The surface this binder covers on the HicB-like antitoxin domain-containing protein is part sheet and part helix. The strands offer an isoleucine and two alanines, the helix adds a phenylalanine and a histidine, and acidic side chains lie around this largely hydrophobic patch.

Target sequence: MRYTAFIHKDPDSDFGVSFPDVPGCIAAGETIEAALKNAAEALAFHIEGIEADGDPVPVPRSPDDILSDPSFGEDRQGAIVASVPLVRDLGSTTRINVSLDLGLLKAIDEEARERKQTRSAFIASAVRKEIAG

Starting design, a 94-residue minibinder: SDELNELDKKIVKMLGAQLIFIDRKLKKIDSEEAKELLKEVKELLEKIPEVKRKREVLAHLKAVAKMEKFLRKAGRLASNRFEKMLKRYERENN

A model of the two together, with the target as the first chain:
């Protein structure tokens, strides 16, 4: 699930990120990359809070629908448009079975060992980075 | 203890980002109250890197919830997210 984001920068300010479909979810950063990383974290945190309050989670509209909606014209002007994935931390793990190339699995285990991580911790870390992109 | 946990650190990041957003919105309102709130926004932004205690998180939450309410009354914001966060934070840290 991905939400559209608007990235803005005023003079003498950090980059700001807002979400048209998630009112009140805001992030910032000194660079575009930092702002987007912080936006992904803010989005997950904000959605968790909505769910904890028992409120409905906003359904993301397509980027095309948002960009064609005149109610966002002012916020869109001068903005960089991005797509931010919702990656939740559910606070628990589940066991899955996967088939990987043996060479890749060996490389995964070598890298995990170098980082003093378990296979699972390395895979989770790598996948989170790839999704946040 | 009054030290920040991981949740507090996330809230501090959100408060910093929200203050930048509030600053942008307040600059477009021509009133004495908006000008006073702008001064408070700048002071709070300067303090964000120095927030180390839960009492400071609470003070920032109270200020941002106030500014959120002002912007809602002015028709410039449709969210009460920080008012809800403040109420939860007060309950869990009392």
């Amino acid at each position: 699930m991905r939400y559209t984001a608007f990235i803005h920068k005023d003079p003498d300010s950090d980059f700001g990120v807002s979400f048209p479909d998630v009112p009140g979810c805001i992030a910032a950063g000194e660079t575009i990359e930092a702002a987007l990383k912080n936006a992904a974290e803010a989005l997950a945190f904000h959605i968790e809070g909505i769910e904890a309050d028992g409120d409905p989670v906003p359904v993301p509209r397509s980027p095309d629908d948002i960009l064609s909606d005149p109610s966002f014209g002012e916020d869109r002007q001068g903005a960089i448009v991005a797509s931010v994935p919702l990656v939740r931390d559910l606070g628990s793990t589940t066991r899955i079975n996967v088939s990987l190339d043996l060479g890749l699995l060996k490389a995964i285990d070598e890298e995990a060992r170098e980082r003093k991580q378990t296979r699972s911790a390395f895979i989770a870390s790598a996948v989170r980075k790839e999704i946040a992109g | 203890s009054d030290e920040l946990n991981e949740l507090d650190k996330k809230i501090v990041k959100m408060l910093g980002a929200q203050l930048i957003f509030i600053d942008r919105k307040l600059k477009k309102i021509d009133s004495e109250e908006a000008k006073e709130l702008l001064k408070e926004v700048k002071e709070l932004l300067e303090k964000i890197p120095e927030v180390k205690r839960k009492r400071e998180v609470l003070a920032h939450l109270k200020a941002v919830a106030k500014m959120e309410k002002f912007l809602r009354k002015a028709g410039r914001l449709a969210s009460n997210r920080f008012e809800k966060m403040l109420k939860r934070y007060e309950r869990e840290n009392n």

The binder's first helix lies across the target's I26, A27, A28 and F45, while its fourth helix meets the target's H46, D53 and D55. All structures and outcomes here are computed, not measured, with each shift in affinity reflecting how a structure prediction model rates that mutant's interface. Every mutant is built on and compared with the best design so far, the incumbent.

The first mutant is F82W, and predicted affinity rises. In the fourth helix, the phenylalanine only grazes the target's G24. Tryptophan hydrogen-bonds to that glycine's backbone and rests against the target's H46. The larger ring and its NH, a donor that phenylalanine lacks, probably explain the gain. This mutant becomes the incumbent.

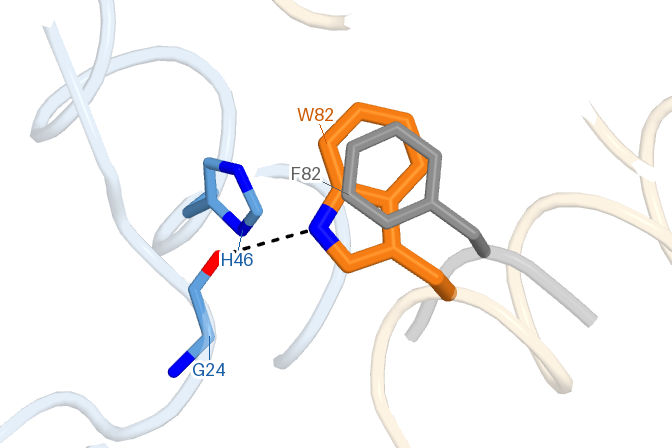
F82W beside target G24 and H46, with the old side chain in gray, the new one in orange and target residues in blue. The close-ups each come from a single predicted structure, whose polar contacts are dashed; the text goes by what most predictions agree on, which may be fewer bonds.

With Q18L, in the first helix, predicted affinity rises sharply. Glutamine and leucine both lie against the target's I26, so the difference seems to be chemical: a nonpolar side chain suits an isoleucine better than an amide that needs water or hydrogen-bond partners. The binder's W82 also settles against target G24. Q18L joins F82W in the incumbent.

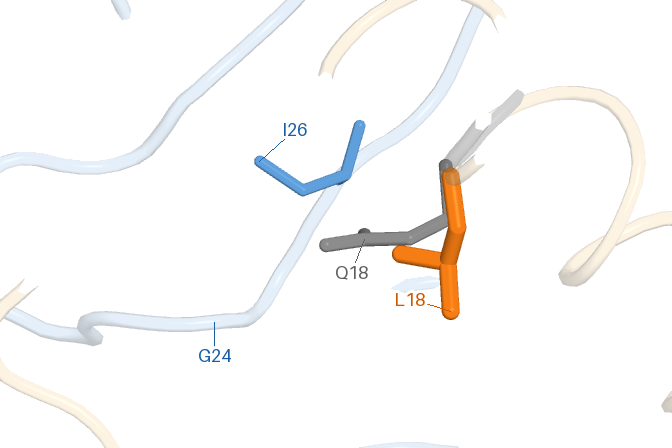
Q18L with target G24 and I26.

R24E reverses a charge farther along the first helix, and predicted affinity falls. The arginine hydrogen-bonds to the target's H8 and lies against both H8 and D10. Glutamate loses the histidine and puts its negative charge near the aspartate, where repulsion is likely. The incumbent keeps R24.

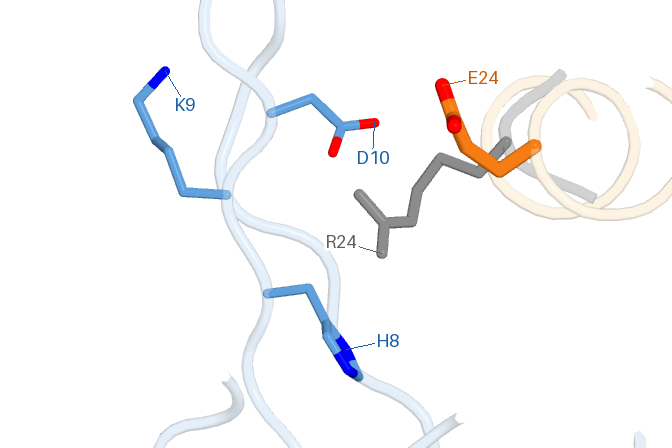
R24E near target H8, K9 and D10.

The next change is R88V, in the fourth helix, and predicted affinity falls steeply. Arginine forms a salt bridge with the target's D53 and a hydrogen bond to its G49 backbone, whereas valine finds no lasting partner. Elsewhere, binder R81 loses its salt bridge to target D55, and binder W82 its hydrogen bond. The cost may come from this wider disturbance as much as from position 88 itself.

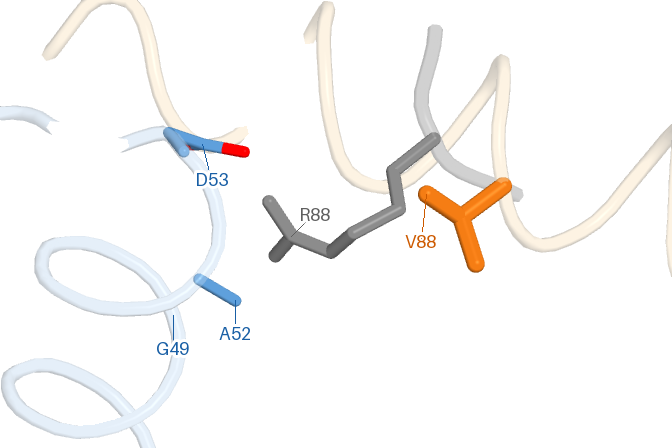
R88V with target G49, A52 and D53.

For F21M/K84H/M85K, predicted affinity falls a long way. Methionine at 21 still touches the target's I26, though without an aromatic ring. Histidine at 84 trades a salt bridge with target D55 for a hydrogen bond to target D53, and lysine at 85 brings a charged side chain against target F45. Any of these could hurt, and their effects cannot be separated here. None is kept.

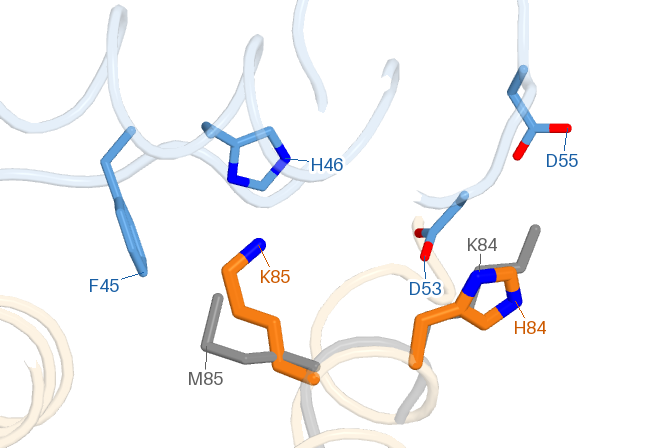
K84H and M85K with target F45, H46, D53 and D55.

A17G removes a single methyl group from the first helix, and predicted affinity falls. Alanine fits against the target's I26, A27 and A28, all of which glycine merely brushes. Looser packing is a plausible cause, along with glycine's tendency to destabilize helices.

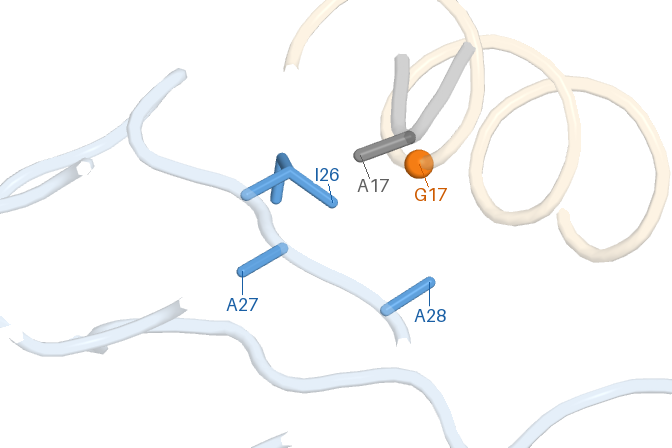
A17G over target I26, A27 and A28.

Back at position 24, R24Q makes predicted affinity fall. Glutamine stays against the target's H8 and hydrogen-bonds to its backbone, but gives up arginine's contact with target D10. Taken with R24E, this suggests that avoiding repulsion is not enough, and that the site favors a long, positive side chain.

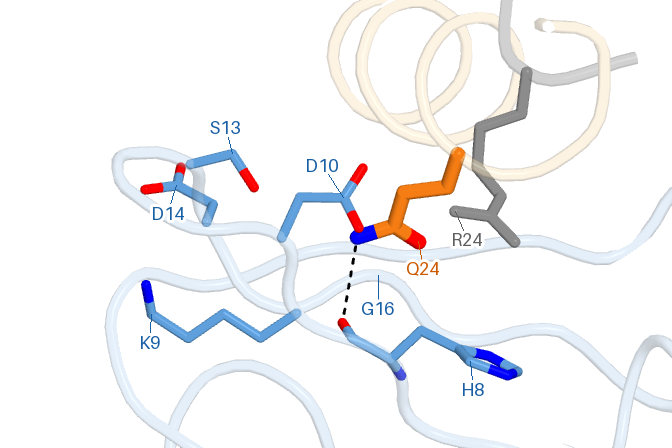
R24Q, with the old binder laid onto the new pose, among target residues including H8, D10 and D14.

When I20H is made in the first helix, predicted affinity falls. Isoleucine lightly touches the target's S13, D14 and A28, while histidine skims only S13. The hydrogen bond from binder R24 to target H8 also disappears, which may add to the cost. The incumbent is still F82W/Q18L.

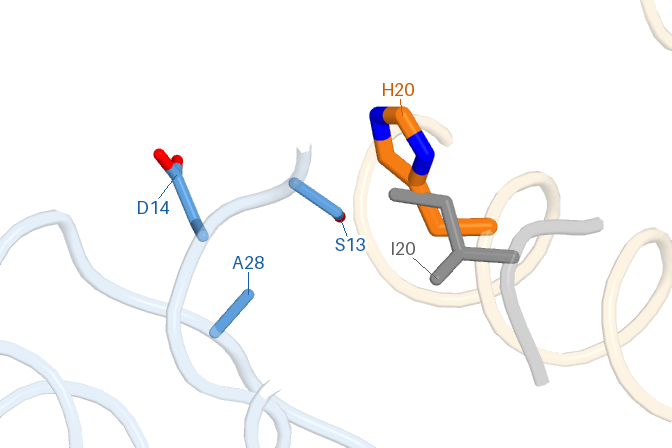
I20H beside target S13, D14 and A28.

M14F/L18M/I20M alters three positions on the first helix, and predicted affinity rises. Where methionine at 14 meets only the target's F45, phenylalanine also reaches its E41 and A42. Methionine at 18 keeps the contact with target I26, and methionine at 20 sits more firmly against target D14 and A28. Fuller packing probably helps, although no single change can take the credit. All three pass into the incumbent.

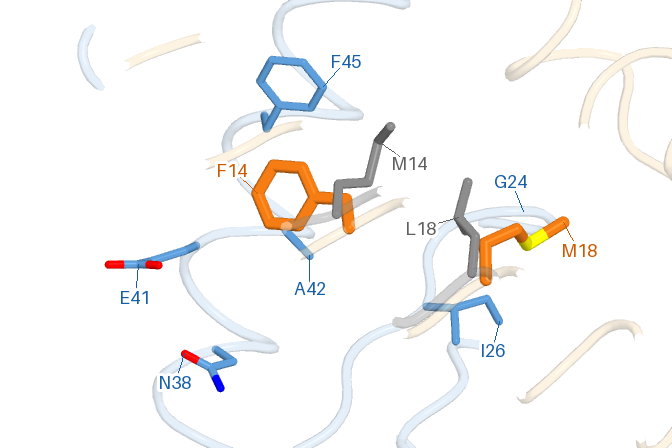
M14F and L18M among target residues including I26, E41, A42 and F45.

F14N/R76K/A78P leaves predicted affinity about where it was. Asparagine at 14 retains the target's F45 but loses its E41 and A42. In the binder loop before the fourth helix, K76 gains a salt bridge with target E74, and P78 makes fuller contact with target P23. Gains may offset losses, or the ring at 14 may matter less than its contacts suggest. The incumbent stands.

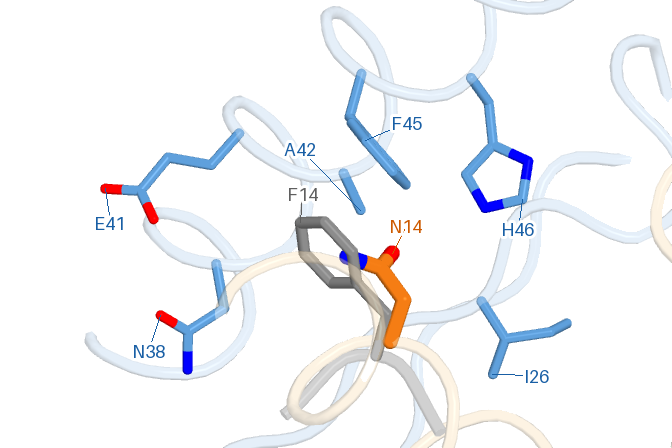
F14N with target residues including E41, A42, F45 and H46.

With M85F, in the fourth helix, predicted affinity holds about steady. Both side chains lean on the target's F45, and the ring finds no additional partner. Methionine apparently supplies enough hydrophobic contact here, and it stays.

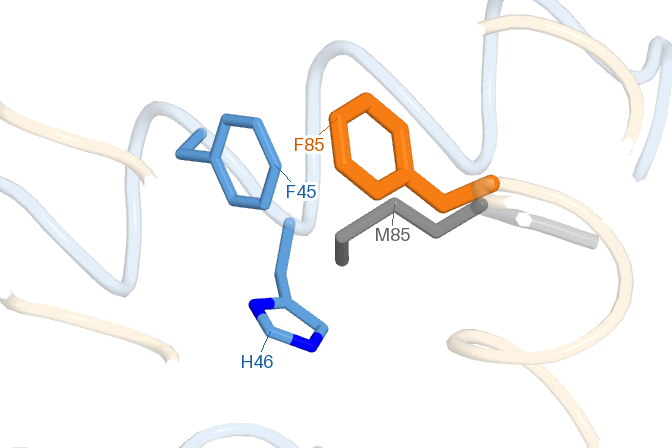
M85F next to target F45 and H46.

L38R, in the second helix, makes little difference to predicted affinity. Neither leucine nor arginine has a lasting contact with the target, which fits the result. Elsewhere two salt bridges appear and binder M20 loses its packing, with no evident net effect. The change is not carried forward.

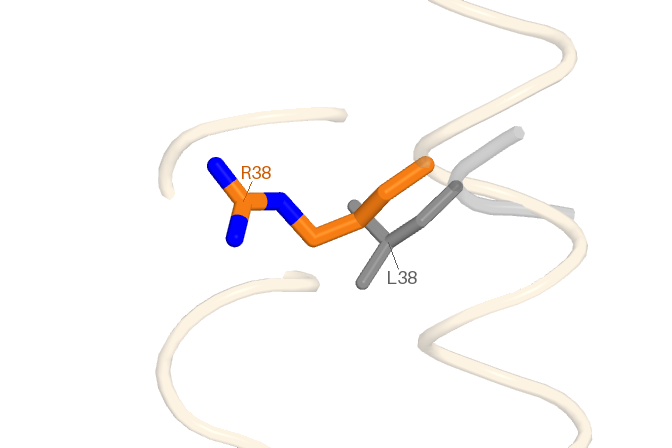
L38R, with no target residue close enough to be drawn.

On making F21V in the first helix, predicted affinity falls sharply. Valine still touches the target's I26, but it offers much less surface than phenylalanine, and neighboring binder M20 loses its packing against target D14 and A28. This single change suggests that bulk at 21 helps seat the helix on the target's strands.

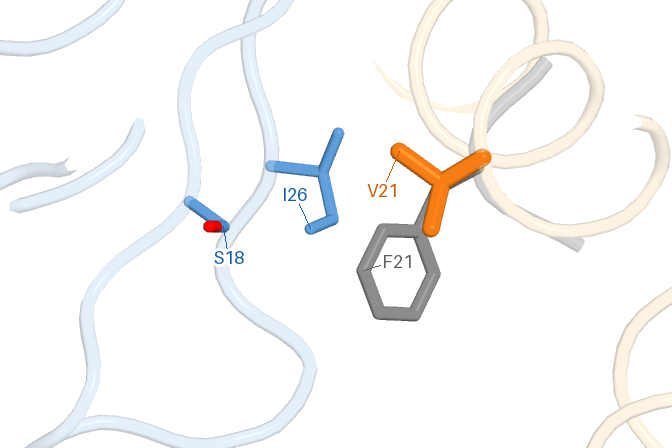
F21V with target S18 and I26.

L7R/A17L/K84R brings a large fall in predicted affinity. Arginine at 7 exchanges contact with the target's F45 for a salt bridge to its E48, and arginine at 84 adds polar bonds to target D53. Leucine at 17 keeps target A27 and A28 but loses I26, while binder M18 and M20 lose their packing too. Leucine may be too big for alanine's place, propping the helix off the strand, though this mutant does not isolate it.

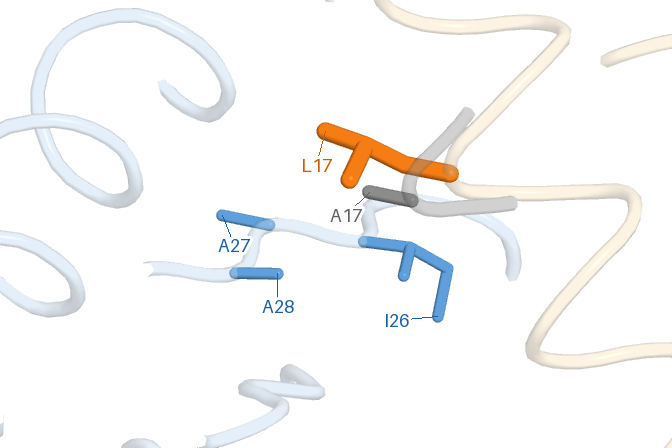
A17L against target I26, A27 and A28.

S79L changes the loop before the fourth helix, and predicted affinity falls heavily. Serine sits against the target's P23 and hydrogen-bonds to its backbone. Leucine touches both P23 and G24 on the target but loses that bond. Extra nonpolar contact seems a poor substitute for a small, well-placed polar residue, and the serine remains.

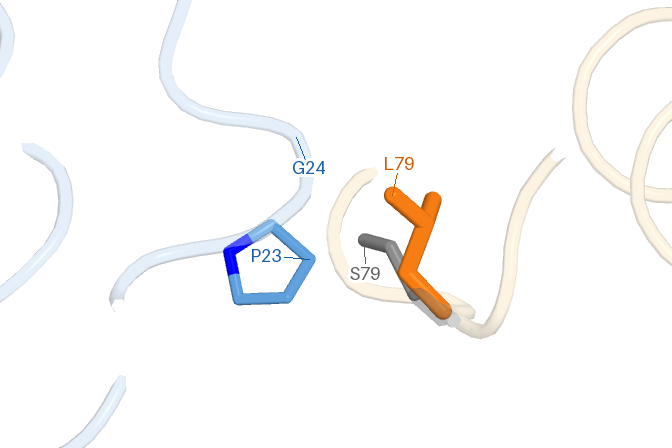
S79L beside target P23 and G24.

For L7R/F21W/V41A, predicted affinity is essentially unchanged. This time arginine at 7 stays on the target's F45 while pairing with its E48. Tryptophan at 21 preserves the contact with target I26, and binder position 41 has no steady target partner before or after. The result fits a preference for a large ring at 21 and makes L7R a less likely cause of the earlier fall. The incumbent is retained.

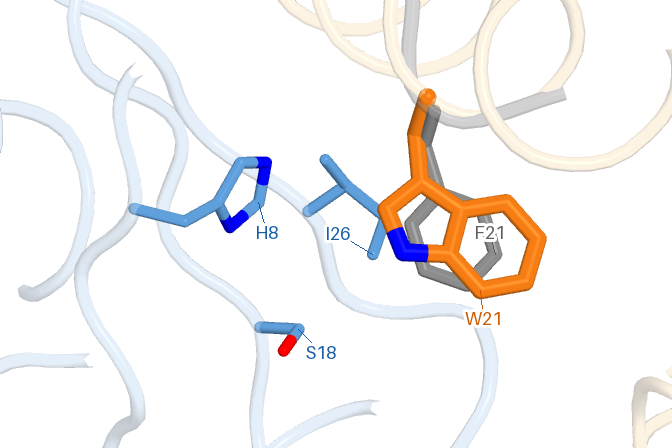
F21W with target H8, S18 and I26.

R88T barely moves predicted affinity. Threonine gives up the salt bridge to the target's D53 and only grazes that residue, while binder R81 picks up a hydrogen bond to the target's G49 backbone. Arginine at 88 is therefore dispensable in this setting, although the incumbent keeps it. The contrast with R88V could reflect threonine's polarity, help from R81 or the different incumbent; the contacts do not settle it.

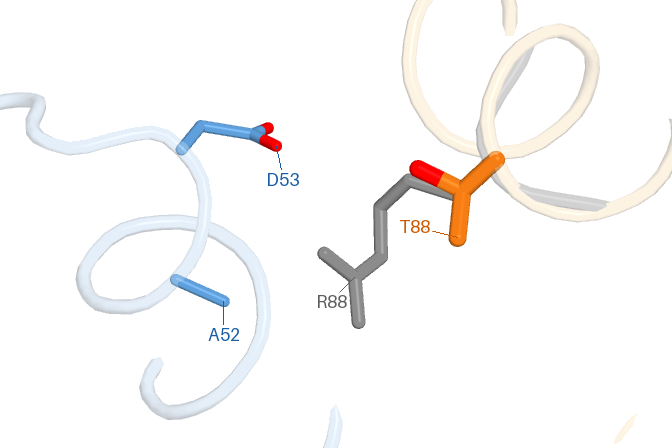
R88T near target A52 and D53.

With F14V/M18V/M20Q, predicted affinity falls steeply. Valine at 14 only skims the target's I26, A42 and F45, and glutamine at 20 hardly reaches its D14 and A28. Valine at 18 stays on target I26, but binder W82 slips off target H46. Thinner packing is a likely cause, perhaps compounded by two valines, whose branching suits a helix poorly. The blame cannot be divided among the three.

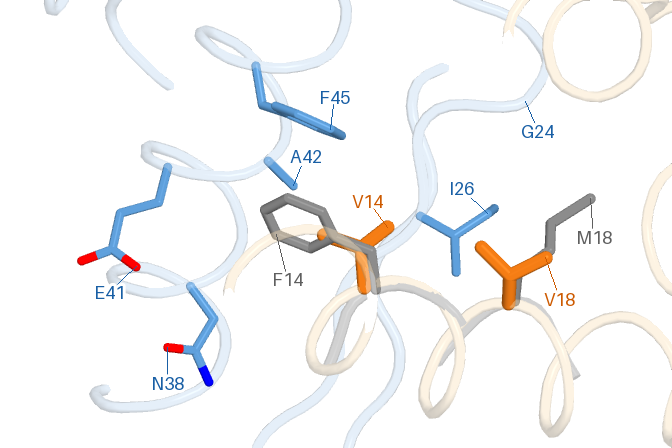
F14V and M18V among target residues including I26, A42 and F45.

The best design overall is the incumbent established by M14F/L18M/I20M. Relative to the start it carries M14F/Q18M/I20M/F82W, its predicted affinity is far higher, and its interface is modelled with confidence.

Final sequence: SDELNELDKKIVKFLGAMLMFIDRKLKKIDSEEAKELLKEVKELLEKIPEVKRKREVLAHLKAVAKMEKFLRKAGRLASNRWEKMLKRYERENN

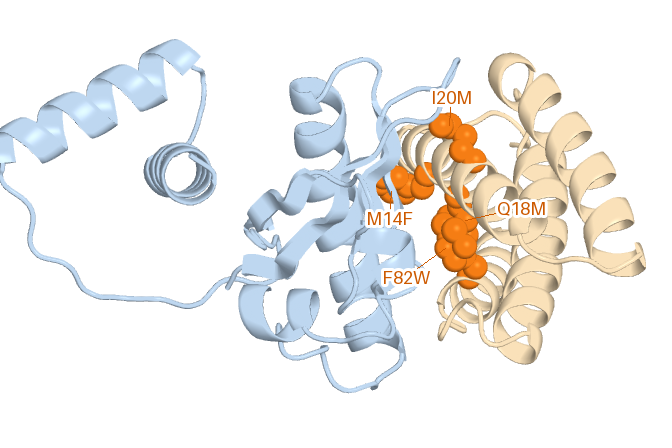
The whole final complex, with the target in pale blue, the binder in pale orange and side chains that differ from the start as orange spheres.

Against this target, the predictions favor a first helix with a closely fitted hydrophobic face. Over the target's I26, A27 and A28, that means alanine at binder position 17, leucine or methionine at 18 and a large aromatic at 21. Phenylalanine at 14 and methionine at 20 extend the packing, though they improve the prediction only as part of a group. At the target's P23 and G24, the favored binder residues are those that hydrogen-bond to the backbone: serine at 79 and tryptophan at 82.

Around this center, positive binder residues meet the target's acids. The best supported is R24, beside target H8 and D10. Binder R81, K84 and R88 face target D53 and D55, although threonine can stand in at 88, and added salt bridges do not guarantee a gain. The predictions disfavor glycine and probably bulky residues at 17, glutamine at 18, histidine at 20, valine at 21 or 88, glutamate or glutamine at 24, and leucine at 79.